User: The target is the DUF6194 domain-containing protein from Deinococcus. Its site mixes greasy aromatic and methionine side chains with charged loops, so a binder must cover nonpolar surface while satisfying the polar groups around it.

Target sequence: MNEEELLSTLFALFPHAVKVTSGGTTFWFAAGDRRQMMPFLTLVTDDEHDAASNLGRPGVYRLNVGLSADEYRGRFGPPPPALGDGQTAVPGHDPAALDVLMPHPVYSALYWACVLSPSPATLARLTPLLLAAYDRASRRVRSGT

Starting antibody Fv: VH: QVQLQESGPGLVAPSQSLSITCTVSGFSLTSFDVNWVRQPPGKGLEWLGMITGDDGAAYNSALKSRLSISKDNSKSQVFLKMNSLHTDDTARYYCARPAHKAFDYWGQGTTLTVSS VL: DIVLTQSPASLSASVGETVTITCRASGNVGNFLAWYQQKQGKSPQLLVYYASKLADGVPSRFSGSGSGTQYSLKINSLQPEDFGSYYCQHNYGFRGTFGGGTKLEIK

Modelled complex:
Amino acid sequence: MNEEELLSTLFALFPHAVKVTSGGTTFWFAAGDRRQMMPFLTLVTDDEHDAASNLGRPGVYRLNVGLSADEYRGRFGPPPPALGDGQTAVPGHDPAALDVLMPHPVYSALYWACVLSPSPATLARLTPLLLAAYDRASRRVRSGT
Amino acid sequence: QVQLQESGPGLVAPSQSLSITCTVSGFSLTSFDVNWVRQPPGKGLEWLGMITGDDGAAYNSALKSRLSISKDNSKSQVFLKMNSLHTDDTARYYCARPAHKAFDYWGQGTTLTVSS
Amino acid sequence: DIVLTQSPASLSASVGETVTITCRASGNVGNFLAWYQQKQGKSPQLLVYYASKLADGVPSRFSGSGSGTQYSLKINSLQPEDFGSYYCQHNYGFRGTFGGGTKLEIK
């Protein structure tokens, strides 16, 4: 789906989320979480900060989501250790592949996953993960601010 | 009230390992990130890494092979471990809590001297 | 990684003067730019977040501005307590990066 269709869907799912756009990245925070540094969702449209996914291709973008440790491990196994390497890709995954949920090529040790330019069907299948990420972020706002 | 306090060994020999503890109060480690920053004498601030409420971690790329950050949520403690110490690791070490995409709460810092 | 280049590295000024410190980023950091003051022997203290928002308790003589890759901290009518070191920081993409610092000394 194109970027405008994706954004329309995300606005419908998260009408109260706080959004901050900076260059080619939109950061999505839980309602009332204007003071936290932890987005639950990001949308990236260029390679300015990392080039792992080759976002220079026309119409390609990367939707990133923070998973729980259990969600991440259940889908991908443990992430690579945060110590001892400088890798930008998780073995067995192509960070430039479209329409496939995969470990985030930079932030897998933070339990982040991504999908490039998802189809409507793929986004529908991922919606429970997006809703769970929002719910976790919302609980943090209520408990910690 | 939010507080962070660092404690560490003070003096360590080269090639040994460092462990510094950040003890926090006034917030839960399951809800907030904790960041580590150091400052060599007479020099600027250097970000070292962070740990999230869900135990995710990220590190300064130049130091990644030597750093480990862990925590004990029940004790309200965050641990910075650094292996293979050099004299260049002599610095004041801080823990900080982020807010507003910035660090609004800092500990007092603890000085580490790496000397033979 | 986005590198922050702070200028000047040091600055001498008199009480009552207005000074401006600049921070240039190697890539767009958006509004995720902060400024800190550090007095000798003390922890850094947050002055400005989101490029232009003053932290609680910071005097209105401080102001931050800028966008994209160019940012500034302005201090109007310097007071004796304003002398010390100043750092910019971005927090784009879960990594904190600091500028090299600016030492503000009394002339």
């Amino acid at each position: 789906m194109n970027e405008e269709e994706l954004l329309s869907t995300l606005f419908a799912l998260f009408p109260h989320a706080v959004k901050v756009t900076s260059g080619g990245t939109t950061f999505w925070f839980a309602a009332g979480d204007r003071r936290q540094m932890m987005p639950f969702l990001t949308l990236v449209t260029d390679d300015e900060h990392d080039a792992a996914s080759n976002l220079g291709r026309p119409g390609v973008y990367r939707l990133n989501v923070g998973l729980s440790a259990d969600e991440y491990r259940g889908r991908f196994g443990p992430p690579p250790p945060a110590l001892g390497d400088g890798q930008t890709a998780v073995p067995g995954h192509d960070p430039a592949a479209l329409d496939v949920l995969m470990p985030h090529p930079v932030y897998s040790a933070l339990y982040w996953a991504c999908v490039l330019s998802p189809s409507p069907a793929t986004l529908a299948r991922l919606t429970p993960l997006l809703l769970a990420a929002y719910d976790r972020a919302s609980r943090r706002v209520r408990s910690g601010t | 009230q939010v507080q962070l306090q660092e404690s560490g060994p003070g003096l360590v020999a080269p090639s040994q390992s460092l462990s510094i503890t950040c003890t926090v109060s006034g917030f839960s480690l399951t809800s907030f990130d904790v960041n580590w920053v150091r400052q060599p004498p007479g020099k600027g601030l250097e970000w070292l890494g962070m740990i999230t409420g869900d135990d995710g971690a990220a590190y300064n790329s130049a130091l990644k092979s030597r750093l480990s950050i862990s925590k004990d949520n029940s004790k309200s403690q965050v641990f910075l471990k650094m292996n293979s110490l050099h004299t260049d690791d002599t610095a004041r070490y801080y823990c900080a809590r982020p807010a507003h995409k910035a660090f609004d709460y800092w500990g007092q810092g603890t000085t580490l001297t790496v000397s033979s | 990684d986005i590198v922050l280049t702070q200028s000047p590295a040091s600055l001498s000024a008199s009480v009552g003067e207005t000074v401006t410190i600049t921070c240039r980023a190697s890539g767009n950091v958006g509004n995720f730019l902060a400024w800190y003051q550090q007095k000798q022997g003390k922890s850094p203290q947050l002055l400005v977040y989101y490029a232009s928002k003053l932290a609680d308790g910071v005097p209105s003589r401080f102001s931050g501005s800028g966008s994209g890759t160019q940012y500034s901290l302005k201090i109007n009518s310097l007071q004796p307590e304003d002398f010390g070191s100043y750092y910019c920081q971005h927090n784009y993409g879960f990594r904190g990066t600091f500028g090299g610092g600016t030492k503000l000394e009394i002339k």

How do the two meet?

Expert: All structures and outcomes here are computed predictions, untested by experiment. Numbering is sequential along each chain; binder residues carry VH or VL, and the rest are the target's. The third VL loop lies against Phe27, Met38, Tyr107, Leu110 and Trp112, the third VH loop meets Arg35 and Met37, and VH Asp54 forms a salt bridge with Arg140.

User: Does VH G56I + VL G93K + VL F94Y favour complex formation?

Expert: It is predicted to disfavour it. VL Phe94 originally rests on Met38, Tyr107, Leu110 and Trp112, VL Gly93 hydrogen-bonds to Tyr107 through its backbone, and VH Gly56 grazes Leu110. Adding a charge and a hydroxyl at a greasy patch may be costly, but the design has no reliable pose to confirm that.

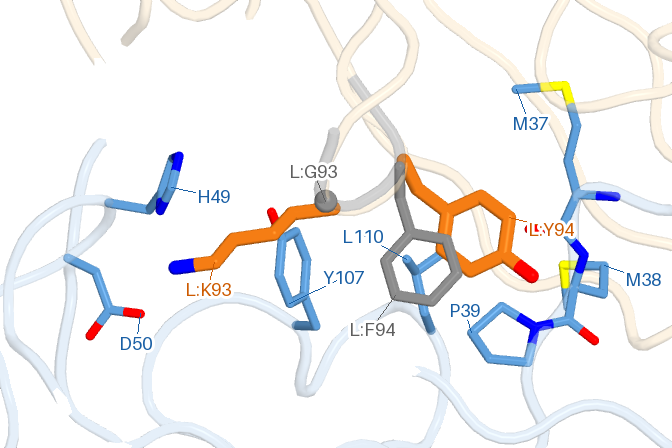
VL F94Y and VL G93K laid onto the earlier pose near Met38, Tyr107 and Leu110, with old side chains gray, new ones orange and target residues blue. Throughout, dashed lines are the polar contacts of just the one model drawn; the text follows the consensus of the predictions, so the two can differ.

User: Does VH F32M loosen the hold on the target?

Expert: No, the predicted hold is about the same. VH Phe32 lies against Gly144, whereas the methionine lies against Arg35, which also gains a salt bridge from VH Asp104. The exchange seems to even out, so the starting design remains the running best.

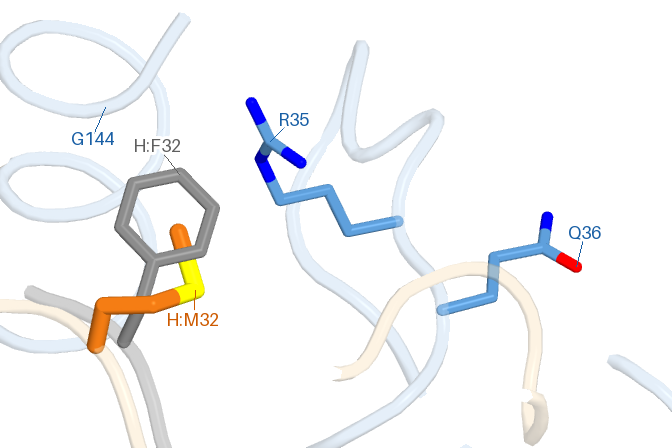
VH F32M with Arg35, Gln36 and Gly144.

User: Does VH A99T + VL N31G + VL F94Y improve binding?

Expert: No, predicted binding declines, and the pose becomes uncertain. VH Ala99 only brushes Arg35 and Met37, and VL Asn31 brushes Ser22, leaving VL Phe94 as the substantial contact altered. Both designs with tyrosine there fare worse, suggesting its hydroxyl suits the patch poorly, though it is never tested alone.

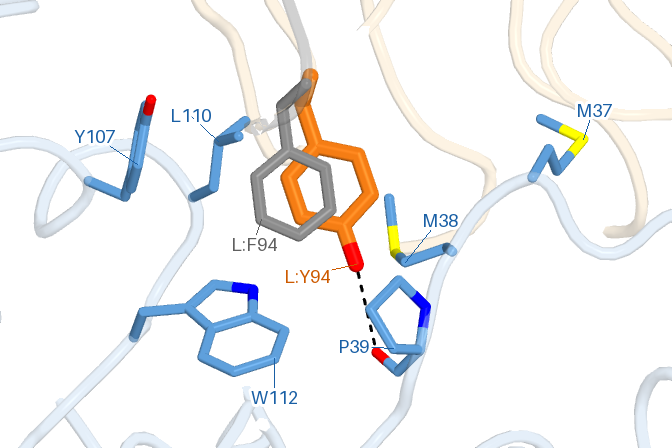
VL F94Y with Met38, Tyr107, Leu110 and Trp112.

User: Is complex formation favoured or disfavoured by VL G93M?

Expert: Favoured, in the prediction. Glycine offers only its backbone hydrogen bond to Tyr107, while methionine reaches Phe27, Pro39, Thr42, Tyr107 and Trp112. Its flexible, nonpolar chain probably fills a hollow that glycine leaves empty. VL Tyr50 also gains a hydrogen bond to Gln36. This becomes the running best.

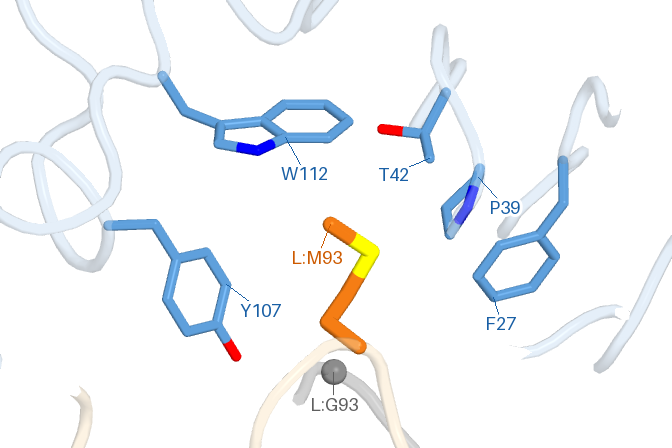
VL G93M among Phe27, Pro39, Thr42, Tyr107 and Trp112.

User: Does VH K101T + VL V29I + VL Y92F reduce the hold?

Expert: Yes, the modelled hold drops sharply, with no dependable pose. In the running best, VH Lys101 lies along Gln36 and Met37, and VL Val29 bonds to Ser22 through its backbone. VL Tyr92 hydrogen-bonds to Thr25, which phenylalanine's side chain cannot do. That loss may contribute, but the three changes cannot be separated.

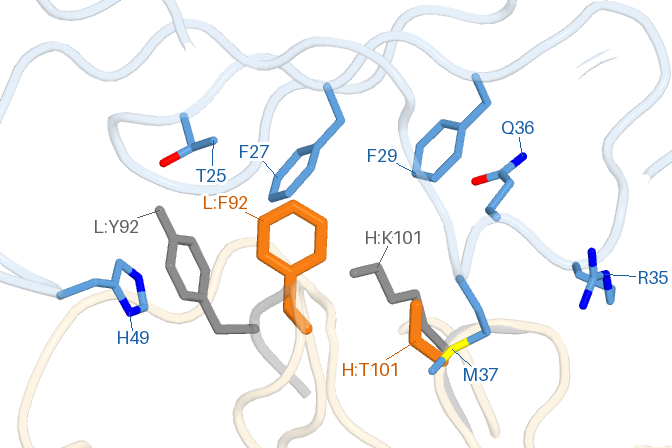
VL Y92F and VH K101T laid onto the earlier pose, with Thr25, Phe27, Gln36, Met37 and His49.

User: Against the running best, does VH H100E + VL R95V bind better?

Expert: No, predicted binding is on a par. Like the histidine, VH Glu100 leans on Arg35 and bonds to its backbone; it forms no salt bridge. VL Val95 gives up a faint touch on Tyr107. Gains at Ser22 and Phe29 may offset losses that include the Arg140 salt bridge. Neither change is kept.

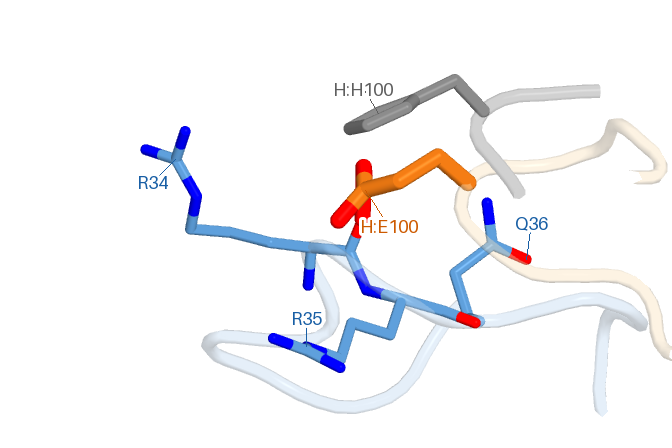
VH H100E beside Arg34, Arg35 and Gln36.

User: Does VH G56S + VH P98G + VL G30P favour the complex?

Expert: The complex is predicted to be disfavoured. VH Ser56 and VL Pro30 sit more closely against Leu110 and Ser22 than the glycines do, but VH Gly98 nearly loses the proline's contact with Met37. Uncovering that methionine, or altering how the loops bend, could outweigh the added contact.

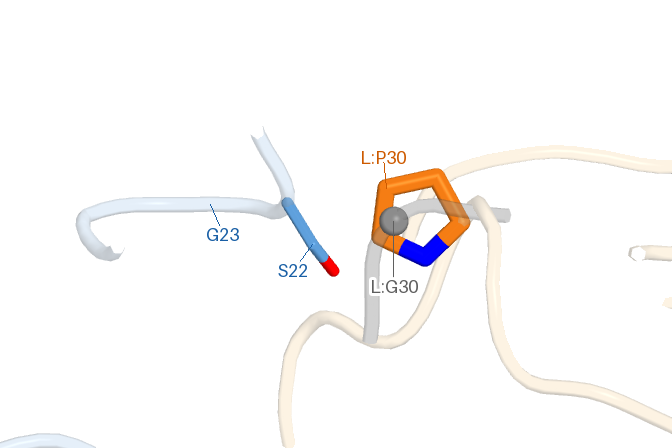
VL G30P beside Ser22 and Gly23.

User: Does VH A57T + VH H100Y weaken the hold?

Expert: No, the computed hold becomes firmer. VH Tyr100 keeps histidine's packing and backbone bond with Arg35, and also lies against Arg34 and bonds to its backbone. An aromatic ring suits arginine's long, flat-tipped side chain. VH Thr57, like alanine, merely skims Ala82, Ala109 and Leu110, so tyrosine is the likelier contributor, although neither is isolated. Both enter the running best.

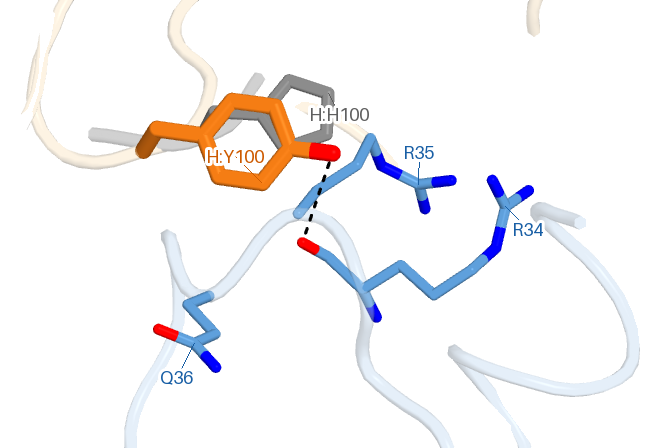
VH H100Y beside Arg34, Arg35 and Gln36.

User: Is binding improved by VH G56S + VL G30S?

Expert: No, predicted binding falls steeply, and no trustworthy pose emerges. VH Gly56 hardly touches Ala109 and Leu110, and VL Gly30 hardly touches Ser22 and Gly23, so contacts explain little. The loops may need backbone angles that glycine adopts most easily.

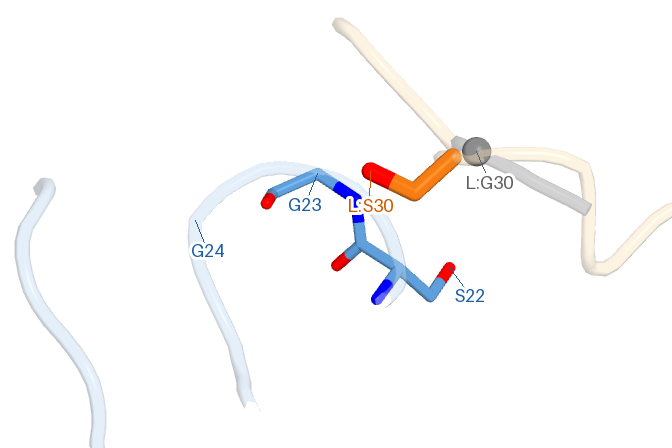
VL G30S laid onto the earlier pose near Ser22, Gly23 and Gly24.

User: What does VH Y100N + VH K101G do to complex formation?

Expert: It is expected to disfavour it. VH Asn100 only grazes Arg35, surrendering tyrosine's contacts along both arginines. VH Gly101 takes up a backbone bond with Arg35 but lacks the lysine's current contact with Phe27, and VL Val29 loses its bond to Ser22. The smaller side chains probably cover too little surface.

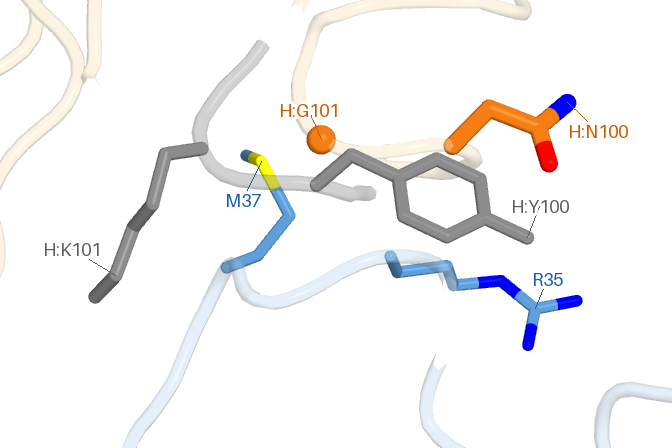
VH Y100N and VH K101G near Arg35 and Met37, with the old binder laid onto the new pose.

User: Is the hold reduced by VH G56S + VL N28L + VL H90L?

Expert: Yes, the predicted hold is greatly reduced, and the binder cannot be placed reliably. In the running best, VL Asn28 rests on Gly23 and VL His90 hydrogen-bonds to His49. Leucine cannot supply that side-chain bond and may suit this polar edge poorly, though the loss of VH Gly56 could also matter.

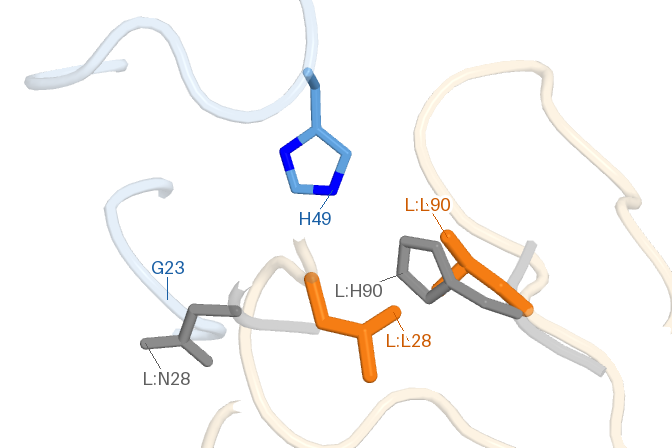
VL N28L and VL H90L laid onto the earlier pose near Gly23 and His49.

User: Does VH G56S + VH P98A bind better than the running best?

Expert: No, modelled binding is far weaker, with no settled pose. Alanine offers Met37 less surface than VH Pro98 does. Yet the earlier design with VH Ser56 and the still smaller VH Gly98 keeps a pose, so size alone does not explain this drop.

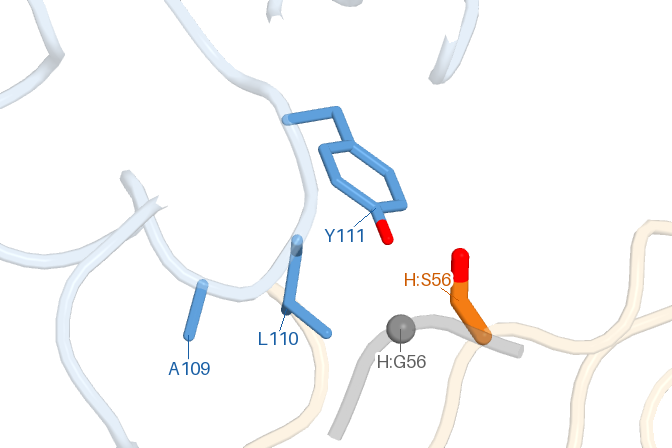
VH G56S near Ala109, Leu110 and Tyr111.

User: Is the complex favoured by VH G56R + VL G30E?

Expert: It is strongly disfavoured in the prediction, and its arrangement is uncertain. Long, charged side chains replace glycines that sit lightly beside Leu110 and Ser22. Crowding or backbone strain is plausible, since every design replacing either glycine fares worse, but always alongside other changes.

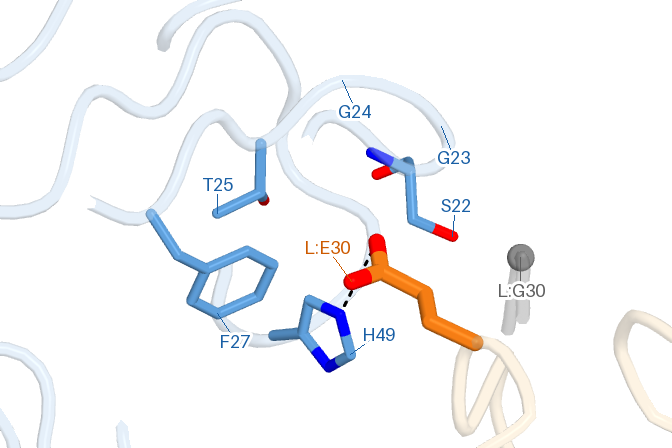
VL G30E laid onto the earlier pose near Ser22, Gly23, Thr25 and Phe27.

User: Does VH Y59F lessen the hold?

Expert: No, the predicted hold is essentially unaffected. Either residue rests on Ala82 and makes a backbone hydrogen bond with Asp85, so the hydroxyl appears dispensable. The running best keeps its tyrosine.

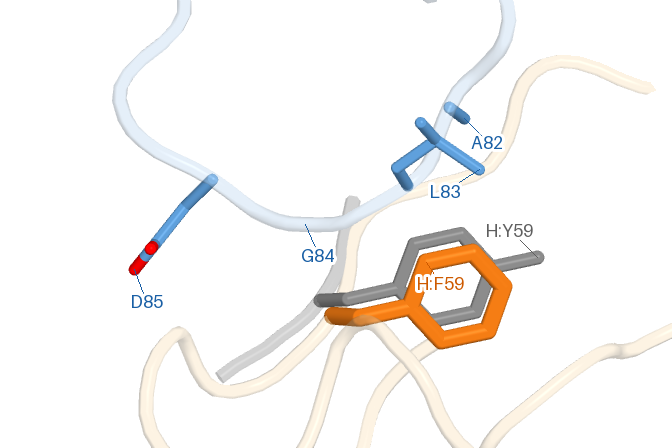
VH Y59F beside Ala82, Gly84 and Asp85.

User: Does the VL Y92D version have improved binding?

Expert: No, computed binding declines severely. VL Tyr92 bonds to Thr25 and covers Thr25, Phe27 and His49. Aspartate keeps His49 and bonds to Tyr107, but abandons the other two, while VL Met93 loses Phe27 and Pro39. VL Asn31 gains a backbone bond to Ser22, apparently too little compensation. The ring probably both covers this surface and positions its neighbour.

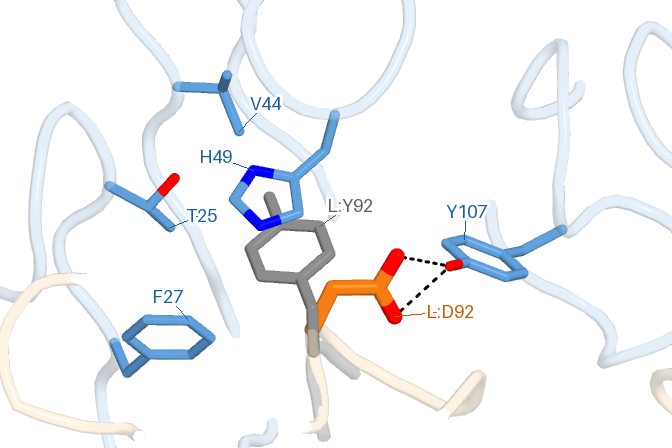
VL Y92D with Thr25, Phe27, His49 and Tyr107.

User: Does VH D33N + VH P98F + VH K101Q favour complex formation?

Expert: Yes, it is predicted to be favoured, and all three are kept. VH Phe98 covers Met37 and Met38, where proline covers only Met37. VH Asn33 settles against Met38, which aspartate only brushes, and VH Gln101 trades contact with Phe27 for a bond to the Gln36 backbone. Some contacts with Ser143, Ala82 and Arg34 disappear. More nonpolar surface and less charge plausibly suit the methionines, but the credit cannot be divided.

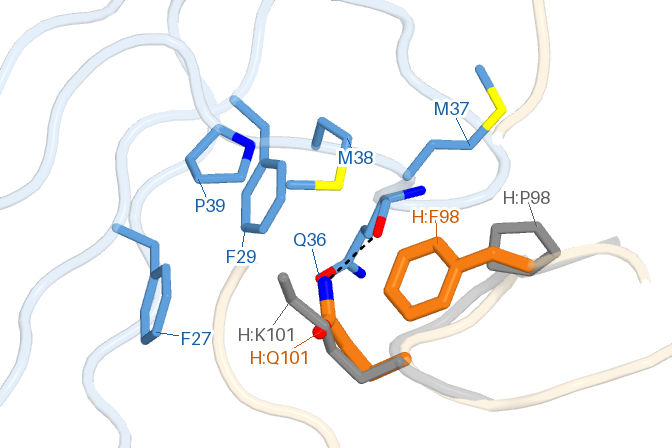
VH K101Q and VH P98F with Phe27, Gln36, Met37 and Met38.

User: Which design is best overall?

Expert: The one carrying VH D33N + VH A57T + VH P98F + VH H100Y + VH K101Q + VL G93M. It is predicted to bind far better than the start, with a confidently modelled interface.

Its sequence: VH: QVQLQESGPGLVAPSQSLSITCTVSGFSLTSFNVNWVRQPPGKGLEWLGMITGDDGTAYNSALKSRLSISKDNSKSQVFLKMNSLHTDDTARYYCARFAYQAFDYWGQGTTLTVSS VL: DIVLTQSPASLSASVGETVTITCRASGNVGNFLAWYQQKQGKSPQLLVYYASKLADGVPSRFSGSGSGTQYSLKINSLQPEDFGSYYCQHNYMFRGTFGGGTKLEIK

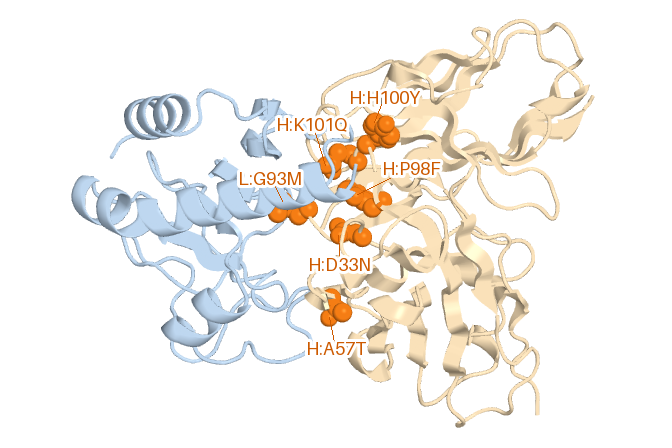
The whole final complex, target pale blue and binder pale orange, with side chains that differ from the start as orange spheres.

User: What does this target want from a binder?

Expert: The predictions favour a nonpolar core built on the third VL loop: VL Tyr92 across Thr25, Phe27 and His49, VL Met93 reaching towards Pro39 and Trp112, and VL Phe94 against Met38 and Leu110. The first two have the clearest support, from single changes.

On combined evidence, they favour aromatic VH Phe98 over the methionines and VH Tyr100 along Arg35, with neutral amides at VH 33 and 101. Polar links from VL His90 to His49, VL Tyr50 to Gln36 and VH Asp54 to Arg140 complete the rim. VH 32 tolerates methionine and VH 59 phenylalanine.

They argue against aspartate at VL 92 and, less certainly, against tyrosine at VL 94, small side chains at VH 98 and 100, and replacing VH Gly56 or VL Gly30.